# Design review: a helical minibinder for a bacterial DUF7718 domain-containing protein

A phenylalanine on a target helix lay at the centre of this site on a bacterial DUF7718 domain-containing protein, with an aromatic loop to one side and a tryptophan to the other. All structures and binding effects described here were computed, and none was measured.

Target sequence: MKKDISFLYSLSSDLNDRLRVTATKKKGEISSFVVQYEAMIKDEWYGIVRYDTRHGFAHKDIIHANGRKDKQPLYFPNYSLAFTFAINDIKTLWRWYRYGYEKEMGVHE

Starting binder, 67 residues: MTRAEKLKEVAKQFLKFSELALKIKDLMQELAEENPESRKALDRFVEGYKSAEAAFQEFVKKELKKL

Folding the sequences together gives this model.
């Protein structure tokens, strides 16, 4: 049995921070996912942290203000655990990720 | 329990630990907004959590190579 998951989840009351989630489940297990933190900064949306399985393994991309991406393998016994981790990480740490990105942009002055 | 099953259990427990640690961080953050002297300790708490996450990642990496 195959099931597609797709949603946006607001992380902040001003709606300037969101979690974008897409995933496919097969037989109750996550077979692929994209979990991304996006922030509205100076009237534009930026992807800041992205977890995905696009290359056949789970990995985390930290997206920097200059466009450079730091790619890190994400090690879990299966994608379902990696998926849960990715969502929890962003739900809790998005303020730290946002602050780091804004500092790179010079927004905080 | 097989080695693979034990590894899954370790990862599940880490997710529970992570969820609790981050709830503690949210509570600490609320208090620190009313007491700036606590800000550096909060920052060190978050850094400590990230170190634990990194160690967990290294552990799982090494165990997955054995499977």
């Amino acid at each position: 049995m195959k099931k597609d998951i797709s949603f946006l989840y607001s992380l902040s009351s001003d709606l300037n921070d969101r979690l974008r989630v897409t995933a496919t489940k097969k037989k109750g297990e996550i077979s692929s996912f994209v979990v991304q933190y996006e922030a509205m900064i100076k009237d534009e949306w930026y992807g800041i942290v992205r977890y995905d399985t696009r290359h056949g393994f789970a990995h985390k991309d930290i997206i920097h203000a200059n466009g450079r991406k730091d790619k890190q393998p994400l090690y879990f016994p299966n994608y379902s655990l990696a998926f849960t981790f990715a969502i929890n990480d962003i739900k809790t740490l998005w303020r730290w990720y946002r602050y780091g990105y804004e500092k790179e942009m010079g927004v905080h002055e | 329990m097989t080695r693979a099953e034990k590894l899954k259990e370790v990862a599940k427990q880490f997710l529970k630990f992570s969820e609790l640690a981050l709830k503690i961080k949210d509570l600490m953050q609320e208090l620190a907004e009313e007491n700036p002297e606590s800000r550096k300790a909060l920052d060190r708490f978050v850094e400590g959590y990230k170190s634990a996450e990194a160690a967990f990642q290294e552990f799982v990496k090494k165990e997955l190579k054995k499977l």

That phenylalanine, Phe85, initially met Phe14 and Leu15 of the binder's first helix and Glu53 of its second. The target's Tyr75–Pro77 loop lay against residues near both ends of the binder, while target Thr92, Leu93 and Trp96 formed the opposite side of the site. Each design was compared with the parent sequence, meaning the best one up to that point.

## The central helix and the neighbouring loop

The substitution p.Glu53Asp, in the binder's second helix, was predicted to be deleterious. Like glutamate, aspartate rested against target Phe85 and held a negative charge near target Asp89. Shortening the side chain thus left the likely repulsion in place, perhaps with less surface to offer the ring.

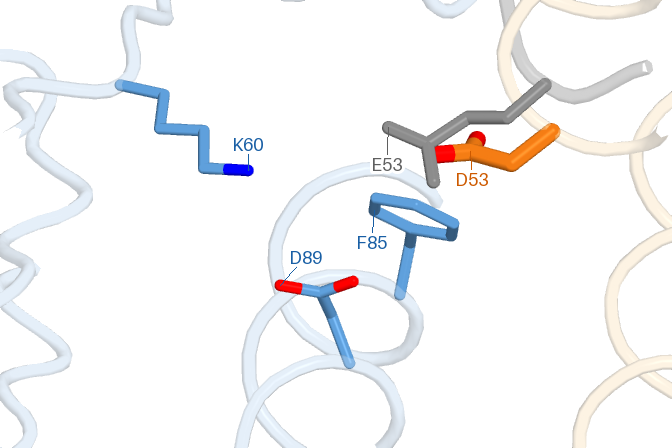
Binder p.Glu53Asp, with the old side chain in gray, the new one in orange, and target Lys60, Phe85 and Asp89 in blue. The close-ups each come from a single predicted structure, whose polar contacts are dashed; the text follows the consensus of the predictions, so the two can differ.

With p.Ala11Arg, in the first helix, the modelled interface deteriorated sharply. Alanine had sat against target Pro77, whereas arginine could not be placed reliably. A long side chain may not fit so close to the loop.

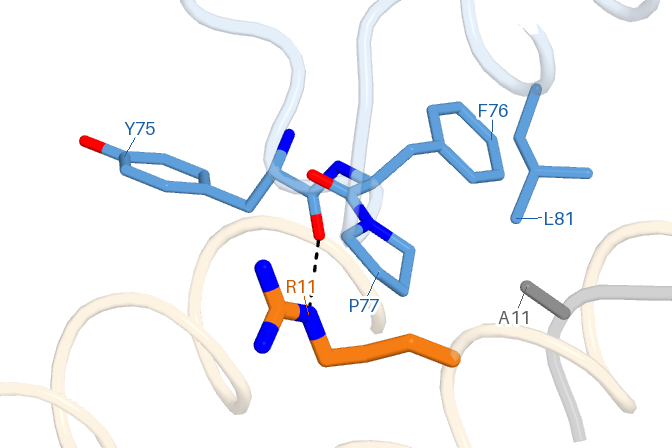
Binder p.Ala11Arg beside target Tyr75, Phe76, Pro77 and Leu81.

At the same position, p.Ala11Tyr greatly underperformed in silico. Alanine's contact with target Pro77 again gave way to an uncertain arrangement. Since a charged chain and an uncharged ring fared alike, bulk was the likelier problem.

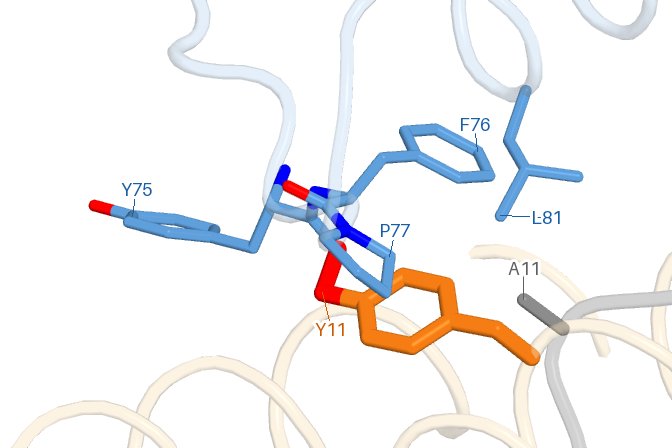
Binder p.Ala11Tyr beside target Tyr75, Phe76, Pro77 and Leu81.

The charge reversal p.Glu53Lys was predicted to boost binding. Lysine still lay against target Phe85 and formed a salt bridge with Asp89, so the gain probably came from turning repulsion into attraction. Elsewhere, binder Tyr49 gained a hydrogen bond to target Asn88, and binder Ala11 lost contact with target Pro77. This design became the parent sequence.

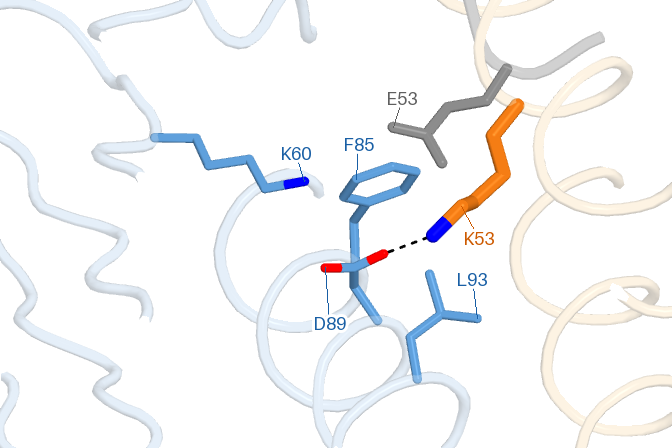
Binder p.Glu53Lys with target Lys60, Phe85, Asp89 and Leu93.

Replacing that lysine through p.Lys53Tyr was predicted to be strongly deleterious. Tyrosine met target Leu74 and Phe85 but gave up the salt bridge, and the hydrogen bonds from binder Ser18 and Tyr49 to target Asn88 also disappeared. Nonpolar contact apparently could not replace these polar interactions.

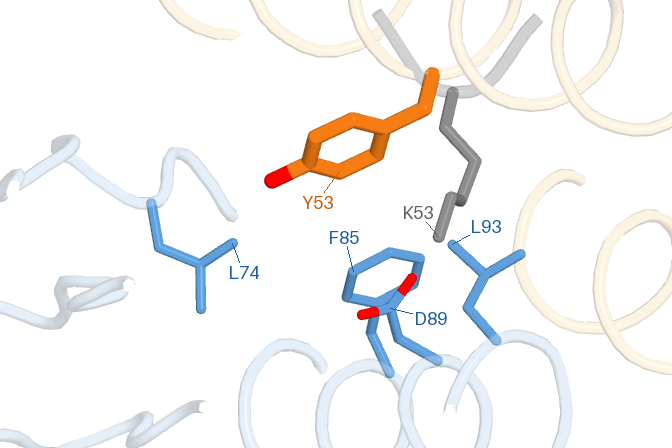
Binder p.Lys53Tyr with target Leu74, Phe85, Asp89 and Leu93.

The first-helix substitution p.Lys12Arg was predicted to be neutral and was not kept. Both side chains only grazed target Leu81, consistent with a peripheral position where one positive residue served as well as another.

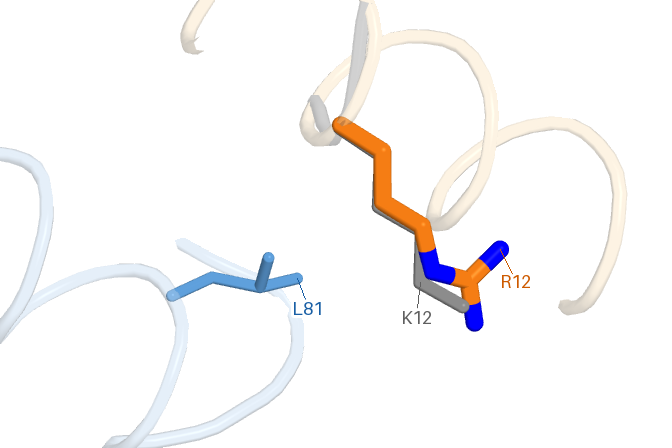
Binder p.Lys12Arg near target Leu81.

## Polar groups around target Asn88 and Tyr75

The design carrying p.Ser18Tyr, in the first helix, underperformed by a wide margin in silico. Serine had made a backbone hydrogen bond with target Asn88. Tyrosine instead leaned on target Phe85 and hydrogen-bonded to Asp89, while binder Tyr49 lost its bond to Asn88. Accommodating the rigid ring may have cost more than its new contacts returned.

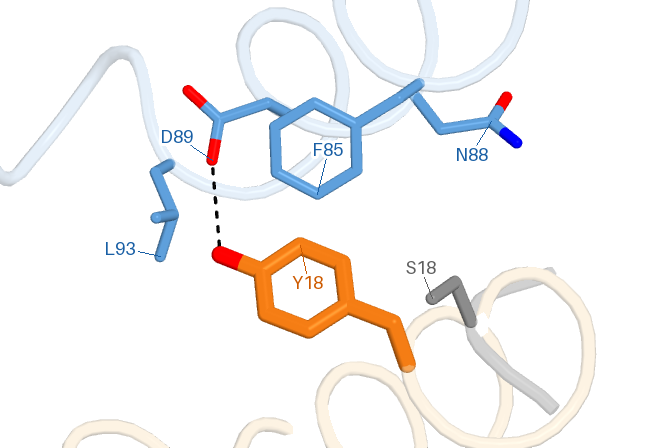
Binder p.Ser18Tyr with target Phe85, Asn88, Asp89 and Leu93.

In the second helix, p.Gln57Ile was predicted to diminish binding severely. Glutamine had lain against target Tyr75 and hydrogen-bonded to its backbone, but no dependable placement emerged for isoleucine. Its nonpolar side chain cannot make that bond, which plausibly anchored the binder to the loop.

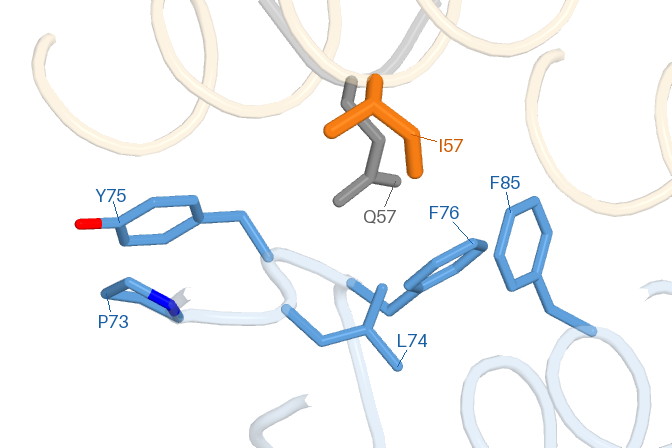
Binder p.Gln57Ile with target Pro73, Leu74, Tyr75, Phe76 and Phe85.

The modelled interface deteriorated greatly with p.Ser18His. In place of serine's backbone bond to target Asn88, histidine contacted Asn88 and Asp89 and hydrogen-bonded to their backbones and to Thr92. Binder Tyr49 again lost its bond to Asn88. The contacts alone did not explain so large a decline, although a ring may fit poorly here.

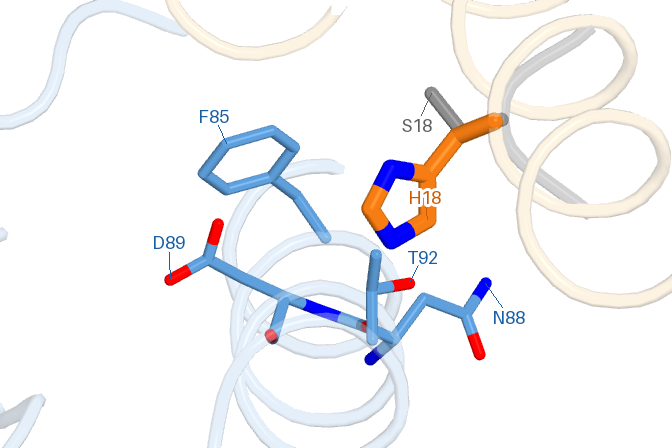
Binder p.Ser18His with target Phe85, Asn88, Asp89 and Thr92.

One helical turn along, p.Leu22Ile was predicted to be neutral. Isoleucine kept leucine's contacts with target Lys91 and Thr92 and also reached Asn88, while binder Lys25 gained a hydrogen bond to the Lys91 backbone. Binder Ser18 now bonded to Asn88 through its side chain instead of its backbone, and binder Tyr49 lost its bond to that residue. Gains and losses may have cancelled, and the parent sequence kept leucine.

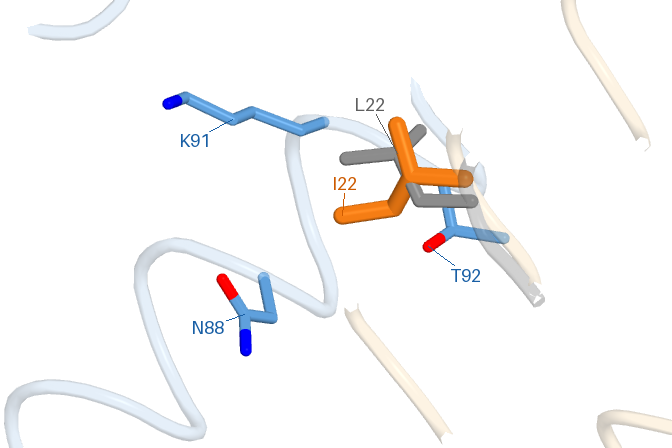
Binder p.Leu22Ile with target Asn88, Lys91 and Thr92.

The design carrying p.Ser18Gln outperformed the parent sequence by a wide margin in silico. Glutamine traded serine's backbone bond with target Asn88 for a hydrogen bond to the backbone of Phe85, and nestled against both residues. Binder Tyr49 switched its hydrogen bond from target Asn88 to Asp89 and met Leu93. Binder Leu42 reached target Trp96, and binder Lys25 no longer sat near the like charge of target Arg95. A flexible amide apparently fitted where rings had not, and the substitution was carried forward.

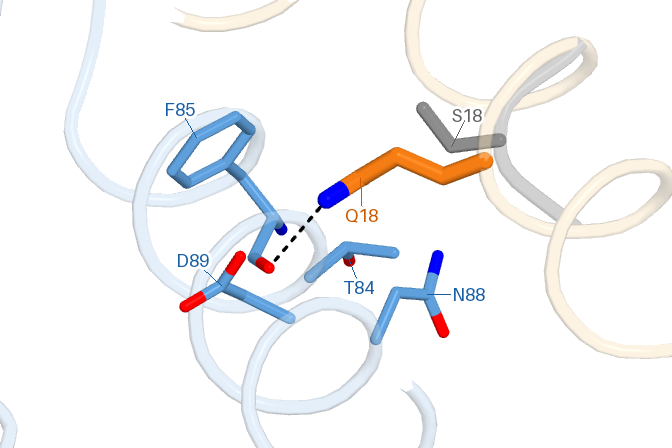
Binder p.Ser18Gln with target Thr84, Phe85, Asn88 and Asp89.

Repeated with Gln18 present, p.Leu22Ile was predicted to be beneficial. As before, isoleucine added target Asn88 to the contacts with Lys91 and Thr92, and binder Lys25 bonded to the Lys91 backbone. This time nothing was lost, possibly because binder Tyr49 had already moved to target Asp89. Ile22 joined the parent sequence, showing how a substitution's value can depend on its neighbours.

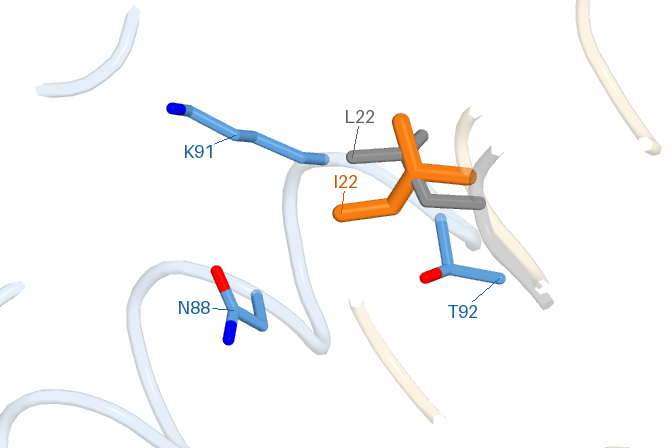
Binder p.Leu22Ile beside target Asn88, Lys91 and Thr92.

With p.Gln18Ile, the modelled interface deteriorated sharply. Isoleucine still touched target Phe85 and Asn88 but lacked the hydrogen bond to the Phe85 backbone. Binder Ile22 and Lys25 also lost their hold on target Lys91, as did binder Leu42 on target Trp96. This suggested that glutamine's reach and polar tip mattered beyond simply filling space.

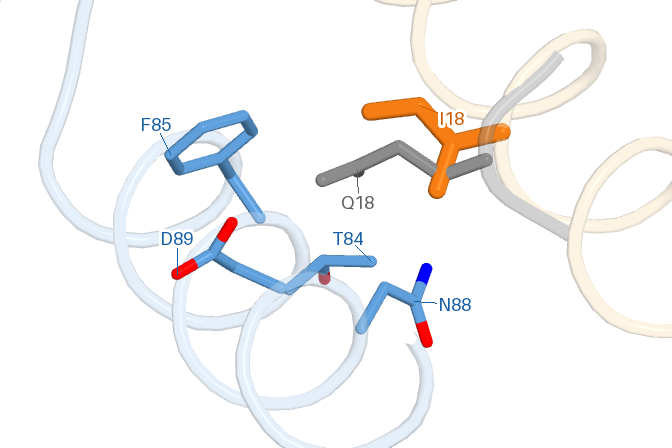
Binder p.Gln18Ile with target Thr84, Phe85, Asn88 and Asp89.

## The flanks at target Pro77 and Trp96

Near the start of the first helix, p.Leu7Tyr was predicted to diminish binding. Leucine had rested on target Pro77, which tyrosine only brushed. The larger ring may have been awkward to accommodate, though the contacts gave no clear cause.

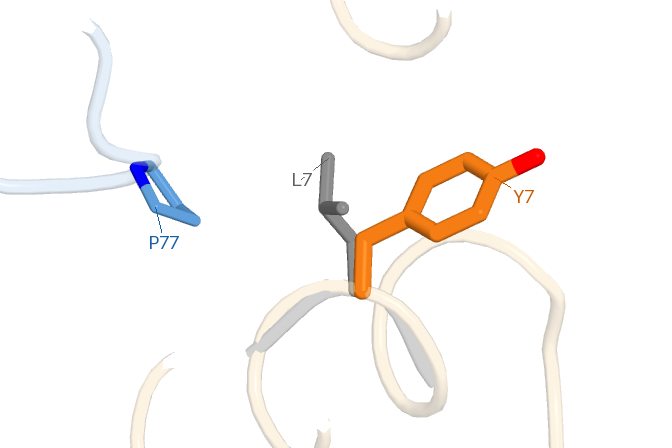
Binder p.Leu7Tyr near target Pro77.

The design with p.Leu7Ile roughly matched the parent sequence in silico and was not adopted. Isoleucine also made only glancing contact with target Pro77. Loosening that contact was therefore unlikely to be the whole explanation for the tyrosine result.

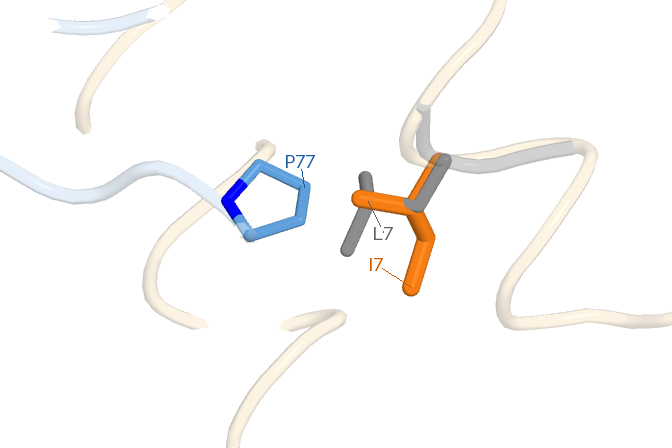
Binder p.Leu7Ile near target Pro77.

In the second helix, p.Lys50Ile was predicted to be neutral. Isoleucine preserved lysine's contact with target Leu93 and added Trp96, but binder Asp43 lost its hydrogen bond to that tryptophan. The exchange appeared about even, and Lys50 stayed.

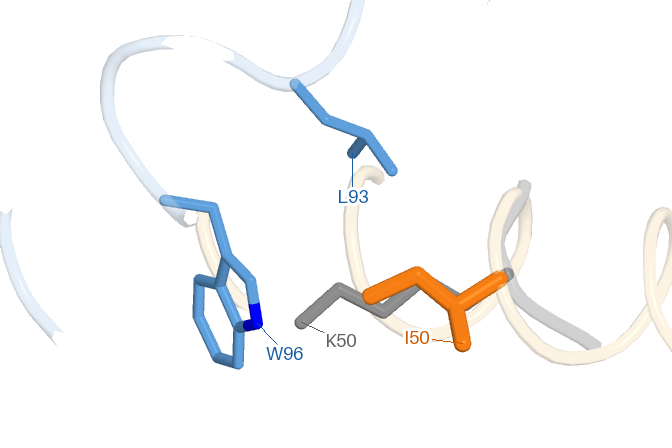
Binder p.Lys50Ile with target Leu93 and Trp96.

The modelled interface neither improved nor deteriorated appreciably with p.Leu64Ser, near the end of the second helix. Leucine had covered target Tyr75 and Phe76, whereas serine made no lasting contact, and binder Leu7 and Lys8 drew away from target Pro77. These outer contacts seemed to contribute little. The substitution was not retained.

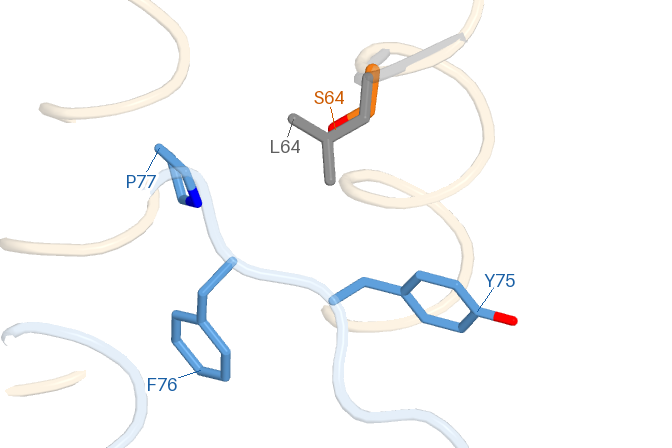
Binder p.Leu64Ser with target Tyr75, Phe76 and Pro77.

## The interface as a whole

The best design overall carried p.Ser18Gln/p.Leu22Ile/p.Glu53Lys. It far outperformed the starting binder in silico, and its interface was predicted with confidence.

Final binder sequence: MTRAEKLKEVAKQFLKFQELAIKIKDLMQELAEENPESRKALDRFVEGYKSAKAAFQEFVKKELKKL

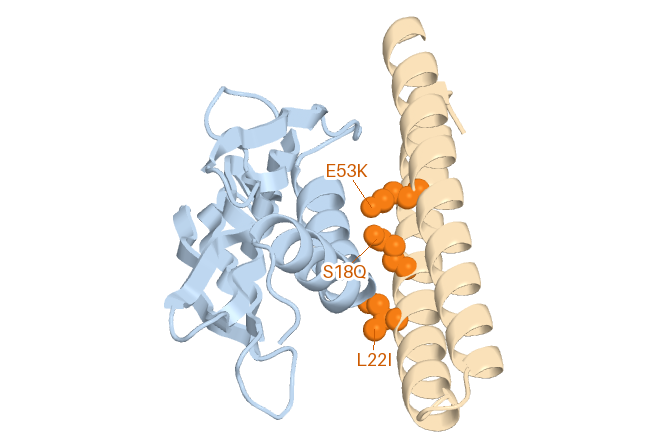
The final complex, with the target in pale blue, the binder in pale orange and the side chains that differ from the start as orange spheres.

The predictions favored a binder that surrounded target Phe85 while satisfying the polar groups nearby. Binder Phe14, Leu15 and Phe56 supplied nonpolar cover for that ring, and Leu42 and Val46 did so for target Trp96, although none of these was varied. Among the binder positions tested, 53 was best served by a lysine pairing with target Asp89, and 18 by a glutamine reaching the Phe85 backbone. Isoleucine at 22 helped once that glutamine was present. Against the target loop, the models preferred a small residue at 11 and a hydrogen-bonding glutamine at 57.

Binder positions 12, 50 and 64 tolerated the substitutions tried, and 7 accepted either leucine or isoleucine. The predictions argued against acidic residues or tyrosine at 53, rings or isoleucine at 18, bulk at 11, tyrosine at 7, and giving up the hydrogen bond from position 57 to the backbone of target Tyr75.